Substitutions in a nanobody directed at a Verrucomicrobiota DUF4398 protein

The surface covered by the binder combined a largely nonpolar helical face with the more polar loops beside it. It belonged to a DUF4398 domain-containing protein from a Verrucomicrobiota bacterium, and the binder was a nanobody (VHH) of 119 residues. Nothing was measured in the laboratory: every structure and every outcome below was computed.

Target sequence: MRTTKTTRATVICMVLSGCVALTACKRASDEPRLETKNPKVAASQLEQAFASAPSDVAEQAKAAAQAMQAGEYERAITSLEAVRGQENLTLEQGMAVHSSVVSMEAKLIQAIQAGDPNAKRAYELLKALKRN

Starting nanobody: QVKLQESGGGLVQPGGSLRLSCASSVPSVKFFFMGWYRQAPGKQRELVAGIFSTWLKFYADSVKGRFTISRDDAKNTVFLQMNSLTTEDTAVYYCNARRTAGGREIEYWGQGTQVTVSS

Structure prediction before any mutation:
């Protein structure tokens, strides 16, 4: 039987046996965040995912989040490149970086459509960050 | 229904290579994450490698430098190139994919493909 462990939506599957309490508590603190296209939400997720990281990495993630909150996407992309390049990112940290990229892309596409000339440059930098 | 189909497993000698593939039965359904887990006899399932739709990649320490994950977005397929295999790599390898729908994360698992490394 292939049961997903308690790290995700396991609360539903385990409740039937009455021994699920520990998994429910664990879910609240360690669940991966949903993908988002809102840069302010993604910035919060990025800071949270890296709160326990080594100080250098945590500072770069915080700088990226602050730049995202301020709409300074070129600076945010530079800081994310440093964070993405770190070894041993957790899955939760990777999801936060992913959402940061996706949310900035969504905003830059909107800005290009609205005629913002600086958005094209930032969008090209973001494409280079995605690399593949 | 979305189904994940693994292929490429088999028997290989130590030092050999295998390439695993996993394709979604519904190419129009996009995933923000695809990855490979493995489970050896008597051990817990562990994440081996993963790749996001943004091409961010993750590897377990035990496979770094030997395994390479890649993704073909047009075919909605993920691959795991496994080089320099050892007997410790013997396991059932499972494909995993995740998407967001209706504000919820939906996770899919393949049936698994056996990889056996022995002389």
């Amino acid at each position: 039987m292939r049961t997903t462990k308690t790290t995700r939506a396991t609360v539903i599957c385990m409740v039937l046996s009455g021994c699920v309490a520990l998994t429910a508590c664990k879910r609240a603190s360690d669940e991966p965040r949903l993908e988002t296209k809102n840069p302010k939400v993604a910035a919060s997720q990025l800071e949270q995912a890296f709160a326990s990281a080594p100080s250098d990495v945590a500072e770069q993630a915080k700088a990226a989040a602050q730049a995202m909150q301020a709409g300074e996407y070129e600076r945010a992309i530079t800081s994310l490149e440093a964070v993405r390049g770190q070894e041993n990112l957790t899955l939760e940290q990777g999801m936060a970086v992913h959402s940061s990229v996706v949310s900035m892309e969504a905003k830059l596409i909107q800005a290009i459509q609205a005629g913002d000339p600086n958005a094209k440059r930032a969008y090209e930098l973001l494409k280079a960050l995605k690399r593949n | 229904q979305v189904k994940l189909q693994e292929s490429g497993g088999g028997l290989v000698q130590p030092g050999g290579s295998l390439r695993l593939s996993c394709a979604s039965s519904v190419p129009s359904v996009k995933f923000f994450f695809m990855g490979w887990y493995r489970q050896a006899p008597g051990k817990q399932r562990e994440l081996v490698a993963g790749i996001f739709s943004t091409w961010l990649k993750f590897y377990a320490d035990s496979v770094k430098g030997r395994f390479t994950i890649s993704r073909d977005d047009a075919k909605n397929t993920v691959f795991l190139q496994m080089n320099s295999l050892t007997t410790e790599d013997t396991a059932v390898y499972y494909c995993n994919a995740r998407r967001t729908a209706g504000g919820r994360e939906i996770e899919y698992w393949g049936q698994g493909t056996q990889v056996t490394v022995s002389s």

Residues were numbered sequentially along each chain, without an antibody numbering scheme. In the starting model, the binder's F32 in CDR1 lay against target E35, M95 and H98. In CDR2, F52 covered the helical residues L91, G94, M95 and H98, L56 met G94 and V97, and F58 rested on the loop residues L89 and T90. Framework K64 formed a hydrogen bond with target N88. Each step made a substitution in the binder and was compared with the working design, meaning the best obtained up to that point.

Step 1. With K57Y in CDR2, the complex was predicted to hold about as well as before. Neither the lysine nor the tyrosine kept a steady contact with the target, which probably explained why an aromatic ring could replace a positive charge to so little effect. The pose shifted and the binder's K64 came against target E87, but the starting sequence remained the working design.

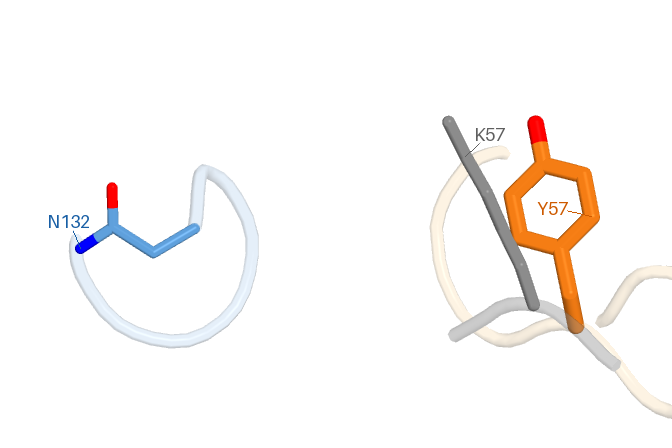
K57Y near target N132, with the old side chain in gray, the new one in orange and target residues in blue. The close-ups each come from a single predicted structure, whose polar contacts are dashed; only those that persist from model to model count as bonds in the text.

Step 2. Under the F52N variant, the predicted interaction with the target was disfavoured. The CDR2 phenylalanine had spanned target L91, G94, M95 and H98, whereas the variant could not be placed on the target with confidence. Glycine has no side chain and leaves room on a helix for a partner to lie close. A small polar amide was probably a poor replacement for the ring over this mostly nonpolar patch, and F52 was kept.

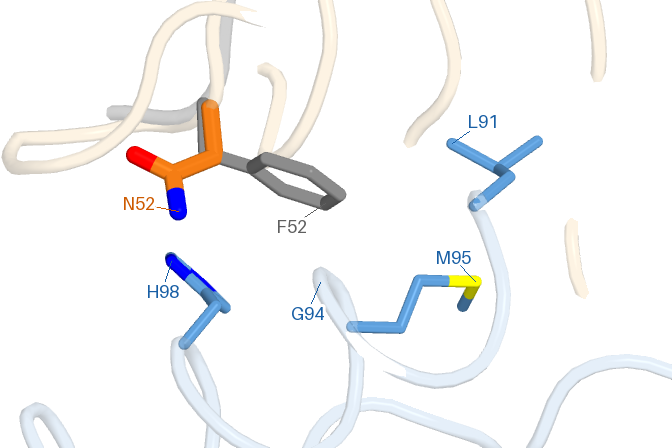
F52N laid onto the earlier design's pose, with target L91, G94, M95 and H98.

Step 3. R98Y, in CDR3, had no appreciable effect on predicted binding. The arginine had only grazed target P32, and the tyrosine found no lasting partner in the shifted pose. The positive charge therefore seemed dispensable in this design, at least when another large side chain took its place. The substitution was not carried forward.

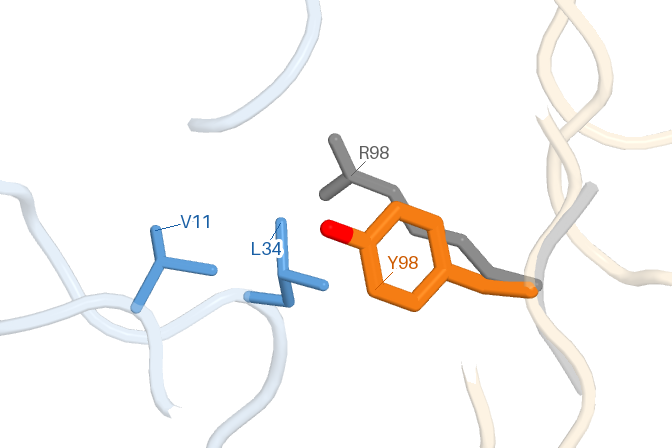
R98Y with the old binder laid onto the new pose, showing target V11 and L34.

Step 4. Predicted affinity after F33S stood below that of the working design. This CDR1 phenylalanine had made only marginal contact with target L91, yet the serine variant had no reliable binding pose. So light a contact did not readily explain the loss. The ring may have supported neighbouring binder side chains that faced the target, a role serine would be too small to fill. F33 stayed.

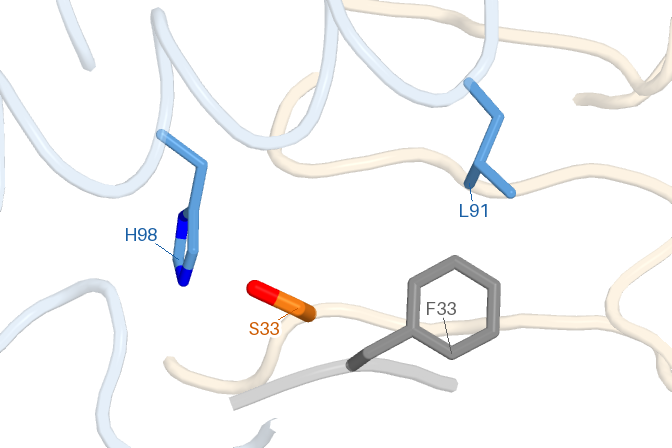
F33S with target L91 and H98.

Step 5. For R98L, the calculation gave essentially no change from the working design. The pose moved, and the arginine's light touch on target P32 gave way to an equally light touch of leucine on target R33. As with tyrosine, a sizeable uncharged residue was tolerated at this CDR3 position without offering an advantage, so the starting sequence was retained.

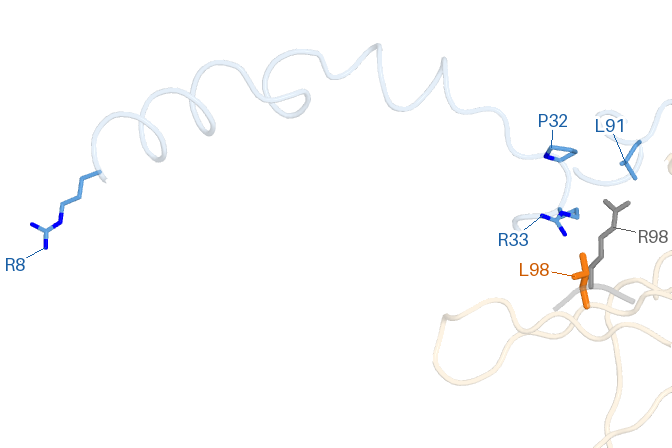
R98L with target R8, P32, R33 and L91.

Step 6. Owing to E107Q, the modelled complex strengthened. The CDR3 glutamate had lacked a steady target contact, while the glutamine formed a hydrogen bond with target E31 in a shifted pose. Glutamine is about the same size as glutamate but is neutral and can donate hydrogen bonds. It plausibly turned a position that would repel an acidic residue into one that could pair with it. The E107Q variant became the working design.

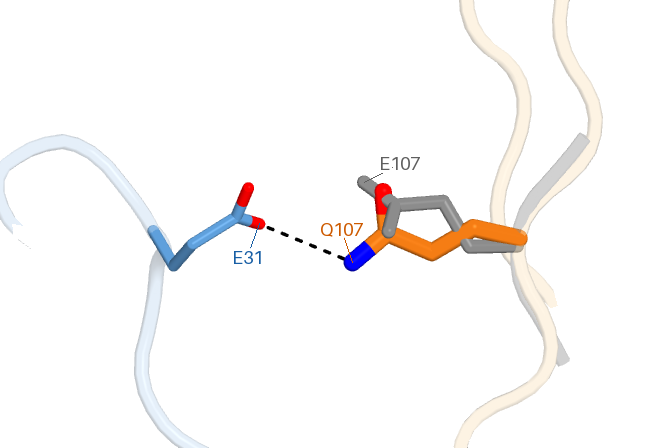
E107Q with the old binder laid onto the new pose, showing target E31.

Step 7. Under the Y108R variant, the interaction was predicted to be largely unaffected. This CDR3 position had no persistent contact with the target as either tyrosine or arginine, so the added charge had no evident partner. Elsewhere the binder's F32 gained contact with target H98, without a net benefit. Y108 was kept.

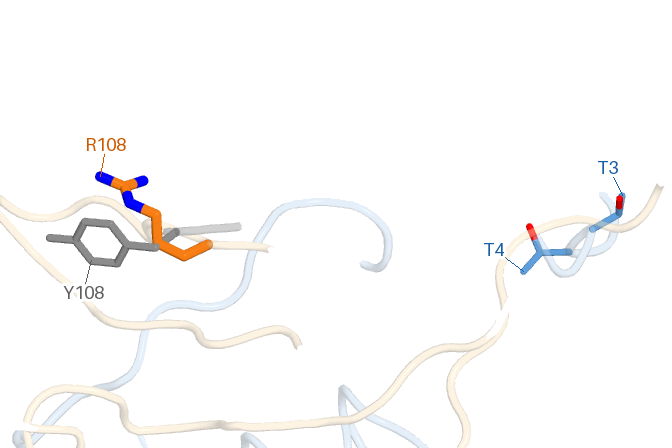
Y108R with target T3 and T4.

Step 8. F58H left predicted binding about where it had been. In the working design, the CDR2 phenylalanine lay against target L89, T90 and L91. Histidine retained L89 and T90 and added a hydrogen bond to the L89 backbone. As the pose shifted, the binder's F32 gained target L34 and H98, and its L56 gained L89. However, binder W55 left target V101 and K130, and K64 lost its hydrogen bond to N88. The gains and losses appeared to cancel, and the substitution was not adopted.

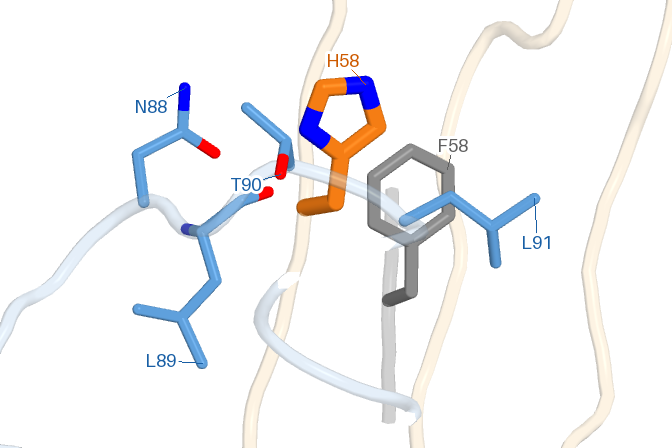
F58H with target N88, L89, T90 and L91.

Step 9. Predicted affinity after R98S stood far below that of the working design. In the design carrying E107Q, the binder's R98 formed a salt bridge with target E31 and lay against P32, and with serine no dependable pose emerged. Loss of these contacts may have contributed, but tyrosine and leucine had been tolerated earlier without a positive charge. Side-chain bulk, perhaps supporting CDR3, was an explanation that fitted all of these variants, although the earlier ones had been made in a different background. R98 was retained.

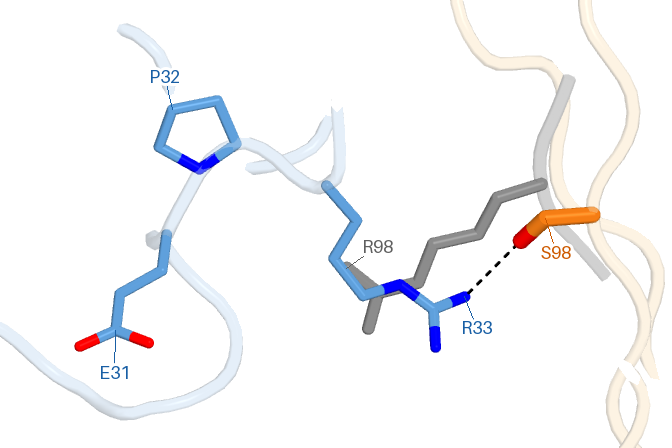
R98S with target E31, P32 and R33.

Step 10. For F58I, the calculation gave a large improvement on the working design. Where phenylalanine had touched target L89, T90 and L91, isoleucine engaged just the leucines. The pose shifted, and the binder's F52 lost its contact with L91. The gain thus came without any new contact to account for it. A compact, branched hydrocarbon may have fitted against the leucines better than the flat ring of phenylalanine or histidine. The working design now carried F58I+E107Q.

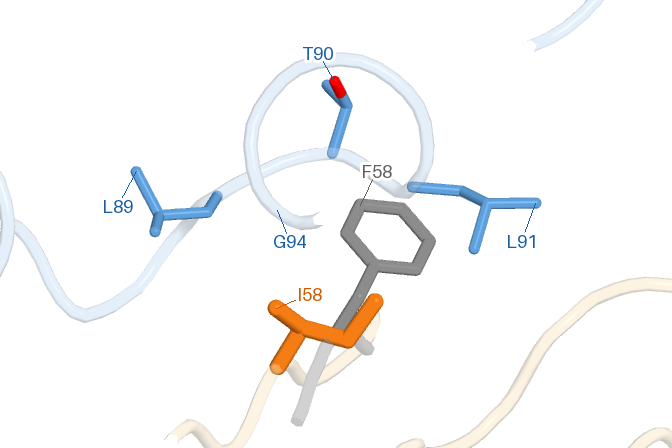
F58I with target L89, T90, L91 and G94.

Step 11. Owing to F52N, this time made in the F58I+E107Q background, the modelled complex weakened sharply. The phenylalanine had still covered target G94, M95 and H98, and the asparagine variant again could not be positioned with confidence. The improvements elsewhere had apparently not reduced the binder's reliance on a large nonpolar group against the helix. F52 remained in place.

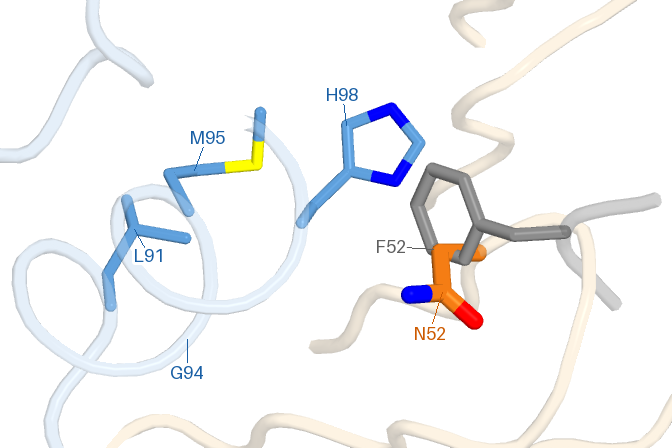
F52N with target L91, G94, M95 and H98.

Step 12. Under the I106V variant, the computed interaction was essentially unchanged. Neither residue at this CDR3 position made steady contact with the target. Valine keeps the branched, nonpolar character of isoleucine with one carbon fewer, and so mild a change away from the interface would be expected to matter little. The working design was left as it was.

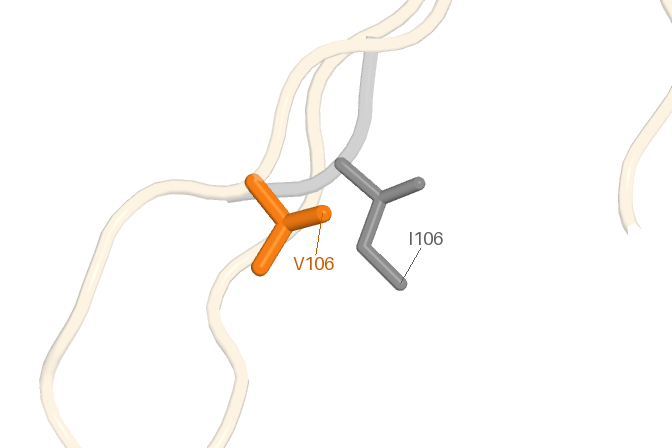
I106V, with no target residue close enough to be drawn.

Step 13. R98K made no clear difference to predicted binding. In the current pose, the CDR3 arginine only brushed target L91 and no longer formed its salt bridge with E31. Lysine settled more fully against L91, presumably through the hydrocarbon part of its side chain. The result agreed with a tolerance for long or bulky residues here, and R98 was kept.

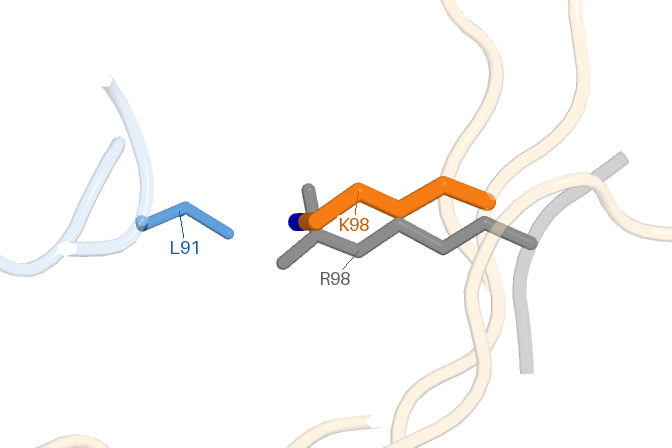
R98K with target L91.

Step 14. Predicted affinity after I58E stood well below that of the working design, a large loss. Isoleucine had sat against target L89 and L91, and the glutamate variant gave no trustworthy pose. Placing a carboxylate against leucines would cost it water without supplying a charged partner. Since histidine had earlier matched phenylalanine here, the position seemed able to accept some polarity but not a negative charge. I58 was retained.

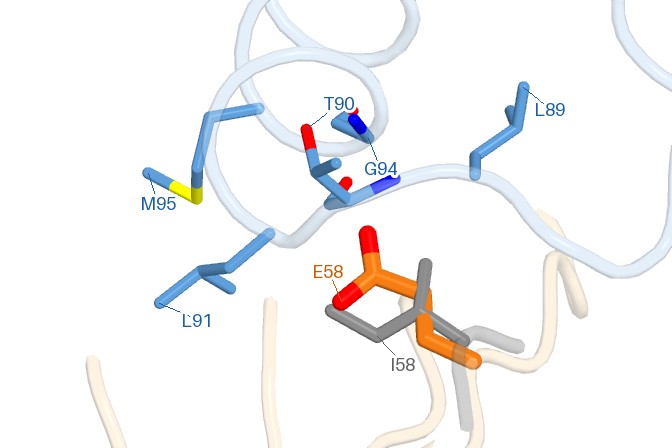
I58E with target L89, T90, L91, G94 and M95.

Step 15. For W55Y, in CDR2, the calculation gave an improvement on the working design. Tryptophan had lain against target R84, V101 and K130, whereas tyrosine only skimmed R84, K130 and the C-terminal N132. These lighter contacts did not explain the gain. One possibility was that a smaller ring bearing a hydroxyl was easier to accommodate at this polar edge of the site. The working design became W55Y+F58I+E107Q.

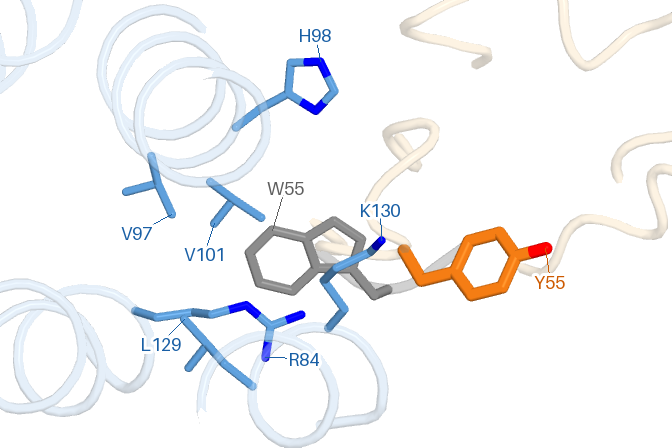
W55Y with target R84, V97, H98, V101, L129 and K130.

Step 16. Owing to L56R, the modelled complex weakened greatly. The CDR2 leucine had nestled against target R84, G94 and V97, and the position of the arginine variant on the target was uncertain. Arginine would bring a longer, charged side chain to a close nonpolar contact and put a positive charge beside target R84. Either feature could have caused the loss, and L56 was kept.

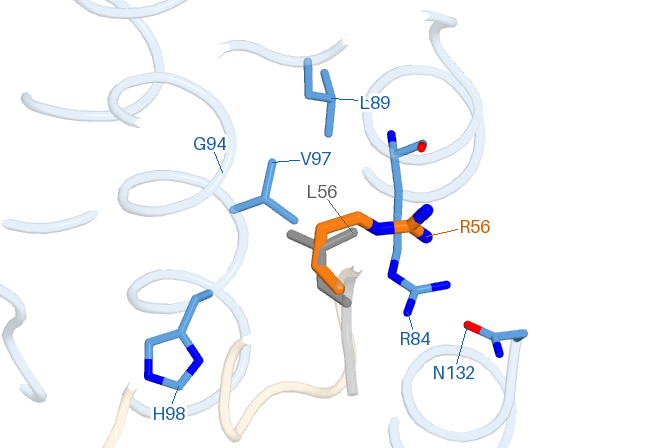
L56R laid onto the earlier design's pose, with target R84, L89, G94, V97, H98 and N132.

Step 17. Under the F32T variant, the predicted interaction was neither favoured nor disfavoured. The CDR1 phenylalanine had contacted target E35, M95 and H98. Threonine kept H98, gave up M95, gained L34 and formed a hydrogen bond with E35. At this boundary between the target's helix and an acidic loop, a polar bond and a new nonpolar contact seemingly compensated for the missing ring. The substitution was not carried forward.

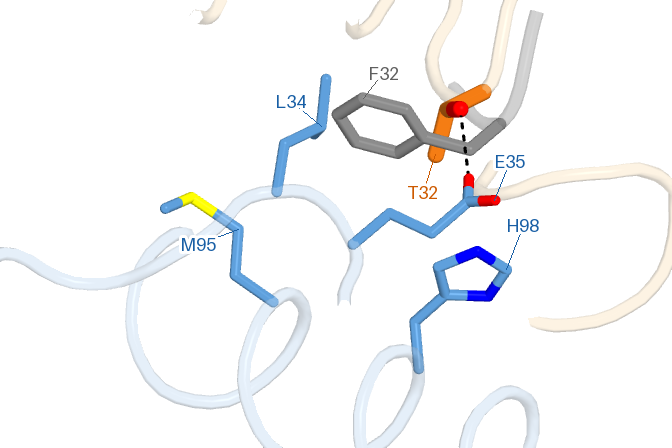
F32T with target L34, E35, M95 and H98.

Step 18. F52V weakened predicted binding by a large margin. Valine touched the same target residues as phenylalanine, namely G94, M95 and H98. In addition, the binder's S53 gained a hydrogen bond and packing with H98, and its I58 reached T90. The contacts alone therefore did not account for the result. Taken with the asparagine variants, it suggested that nonpolar character was insufficient and that the breadth of the ring was needed to cover the helix. F52 was retained.

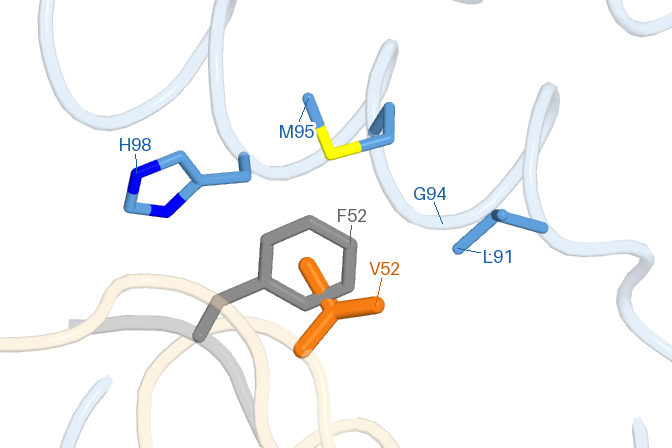
F52V with target L91, G94, M95 and H98.

The best design overall was W55Y+F58I+E107Q. It was predicted to bind far better than the starting nanobody, and its interface was modelled with confidence.

Final nanobody: QVKLQESGGGLVQPGGSLRLSCASSVPSVKFFFMGWYRQAPGKQRELVAGIFSTYLKIYADSVKGRFTISRDDAKNTVFLQMNSLTTEDTAVYYCNARRTAGGREIQYWGQGTQVTVSS

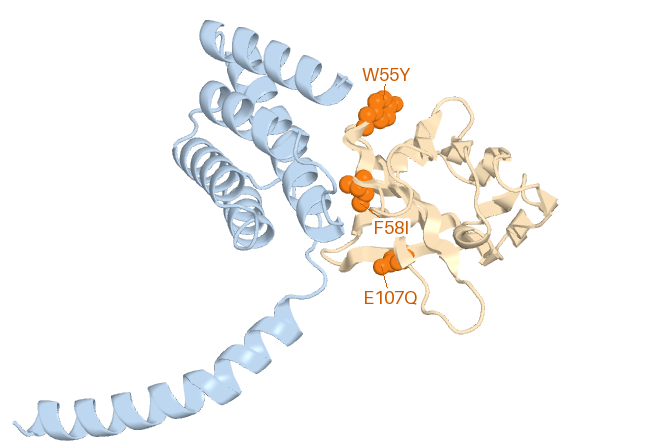
The whole final complex, with the target in pale blue, the binder in pale orange and the side chains that differ from the start as orange spheres.

In the final model, CDR1 and CDR2 carried most of the interface. Binder F52 covered target G94, M95 and H98, flanked by L56 on R84, G94 and V97, and by I58 on L89 and L91. Binder F32 met E35, M95 and H98, while F33 lay against L91. The framework added polar contacts that were not tested by substitution: a hydrogen bond from D61 to target N88 and a salt bridge from K64 to target E87.

For this target, the predictions favoured a nonpolar CDR2 core with side chains of the appropriate shape: a broad aromatic ring at binder position 52, leucine at 56 and a compact, branched isoleucine at 58. They also favoured keeping phenylalanine at 33 and a long or bulky residue at 98. At the margins, they preferred tyrosine to tryptophan at 55 and glutamine to glutamate at 107, although neither was among the main final contacts. Position 32 accepted phenylalanine or threonine, and the changes tried at 57, 106 and 108 mattered little. The choices the predictions argued against were smaller residues at 52, whether polar or nonpolar, serine at 33 or 98, and charged residues in the core, specifically arginine at 56 and glutamate at 58.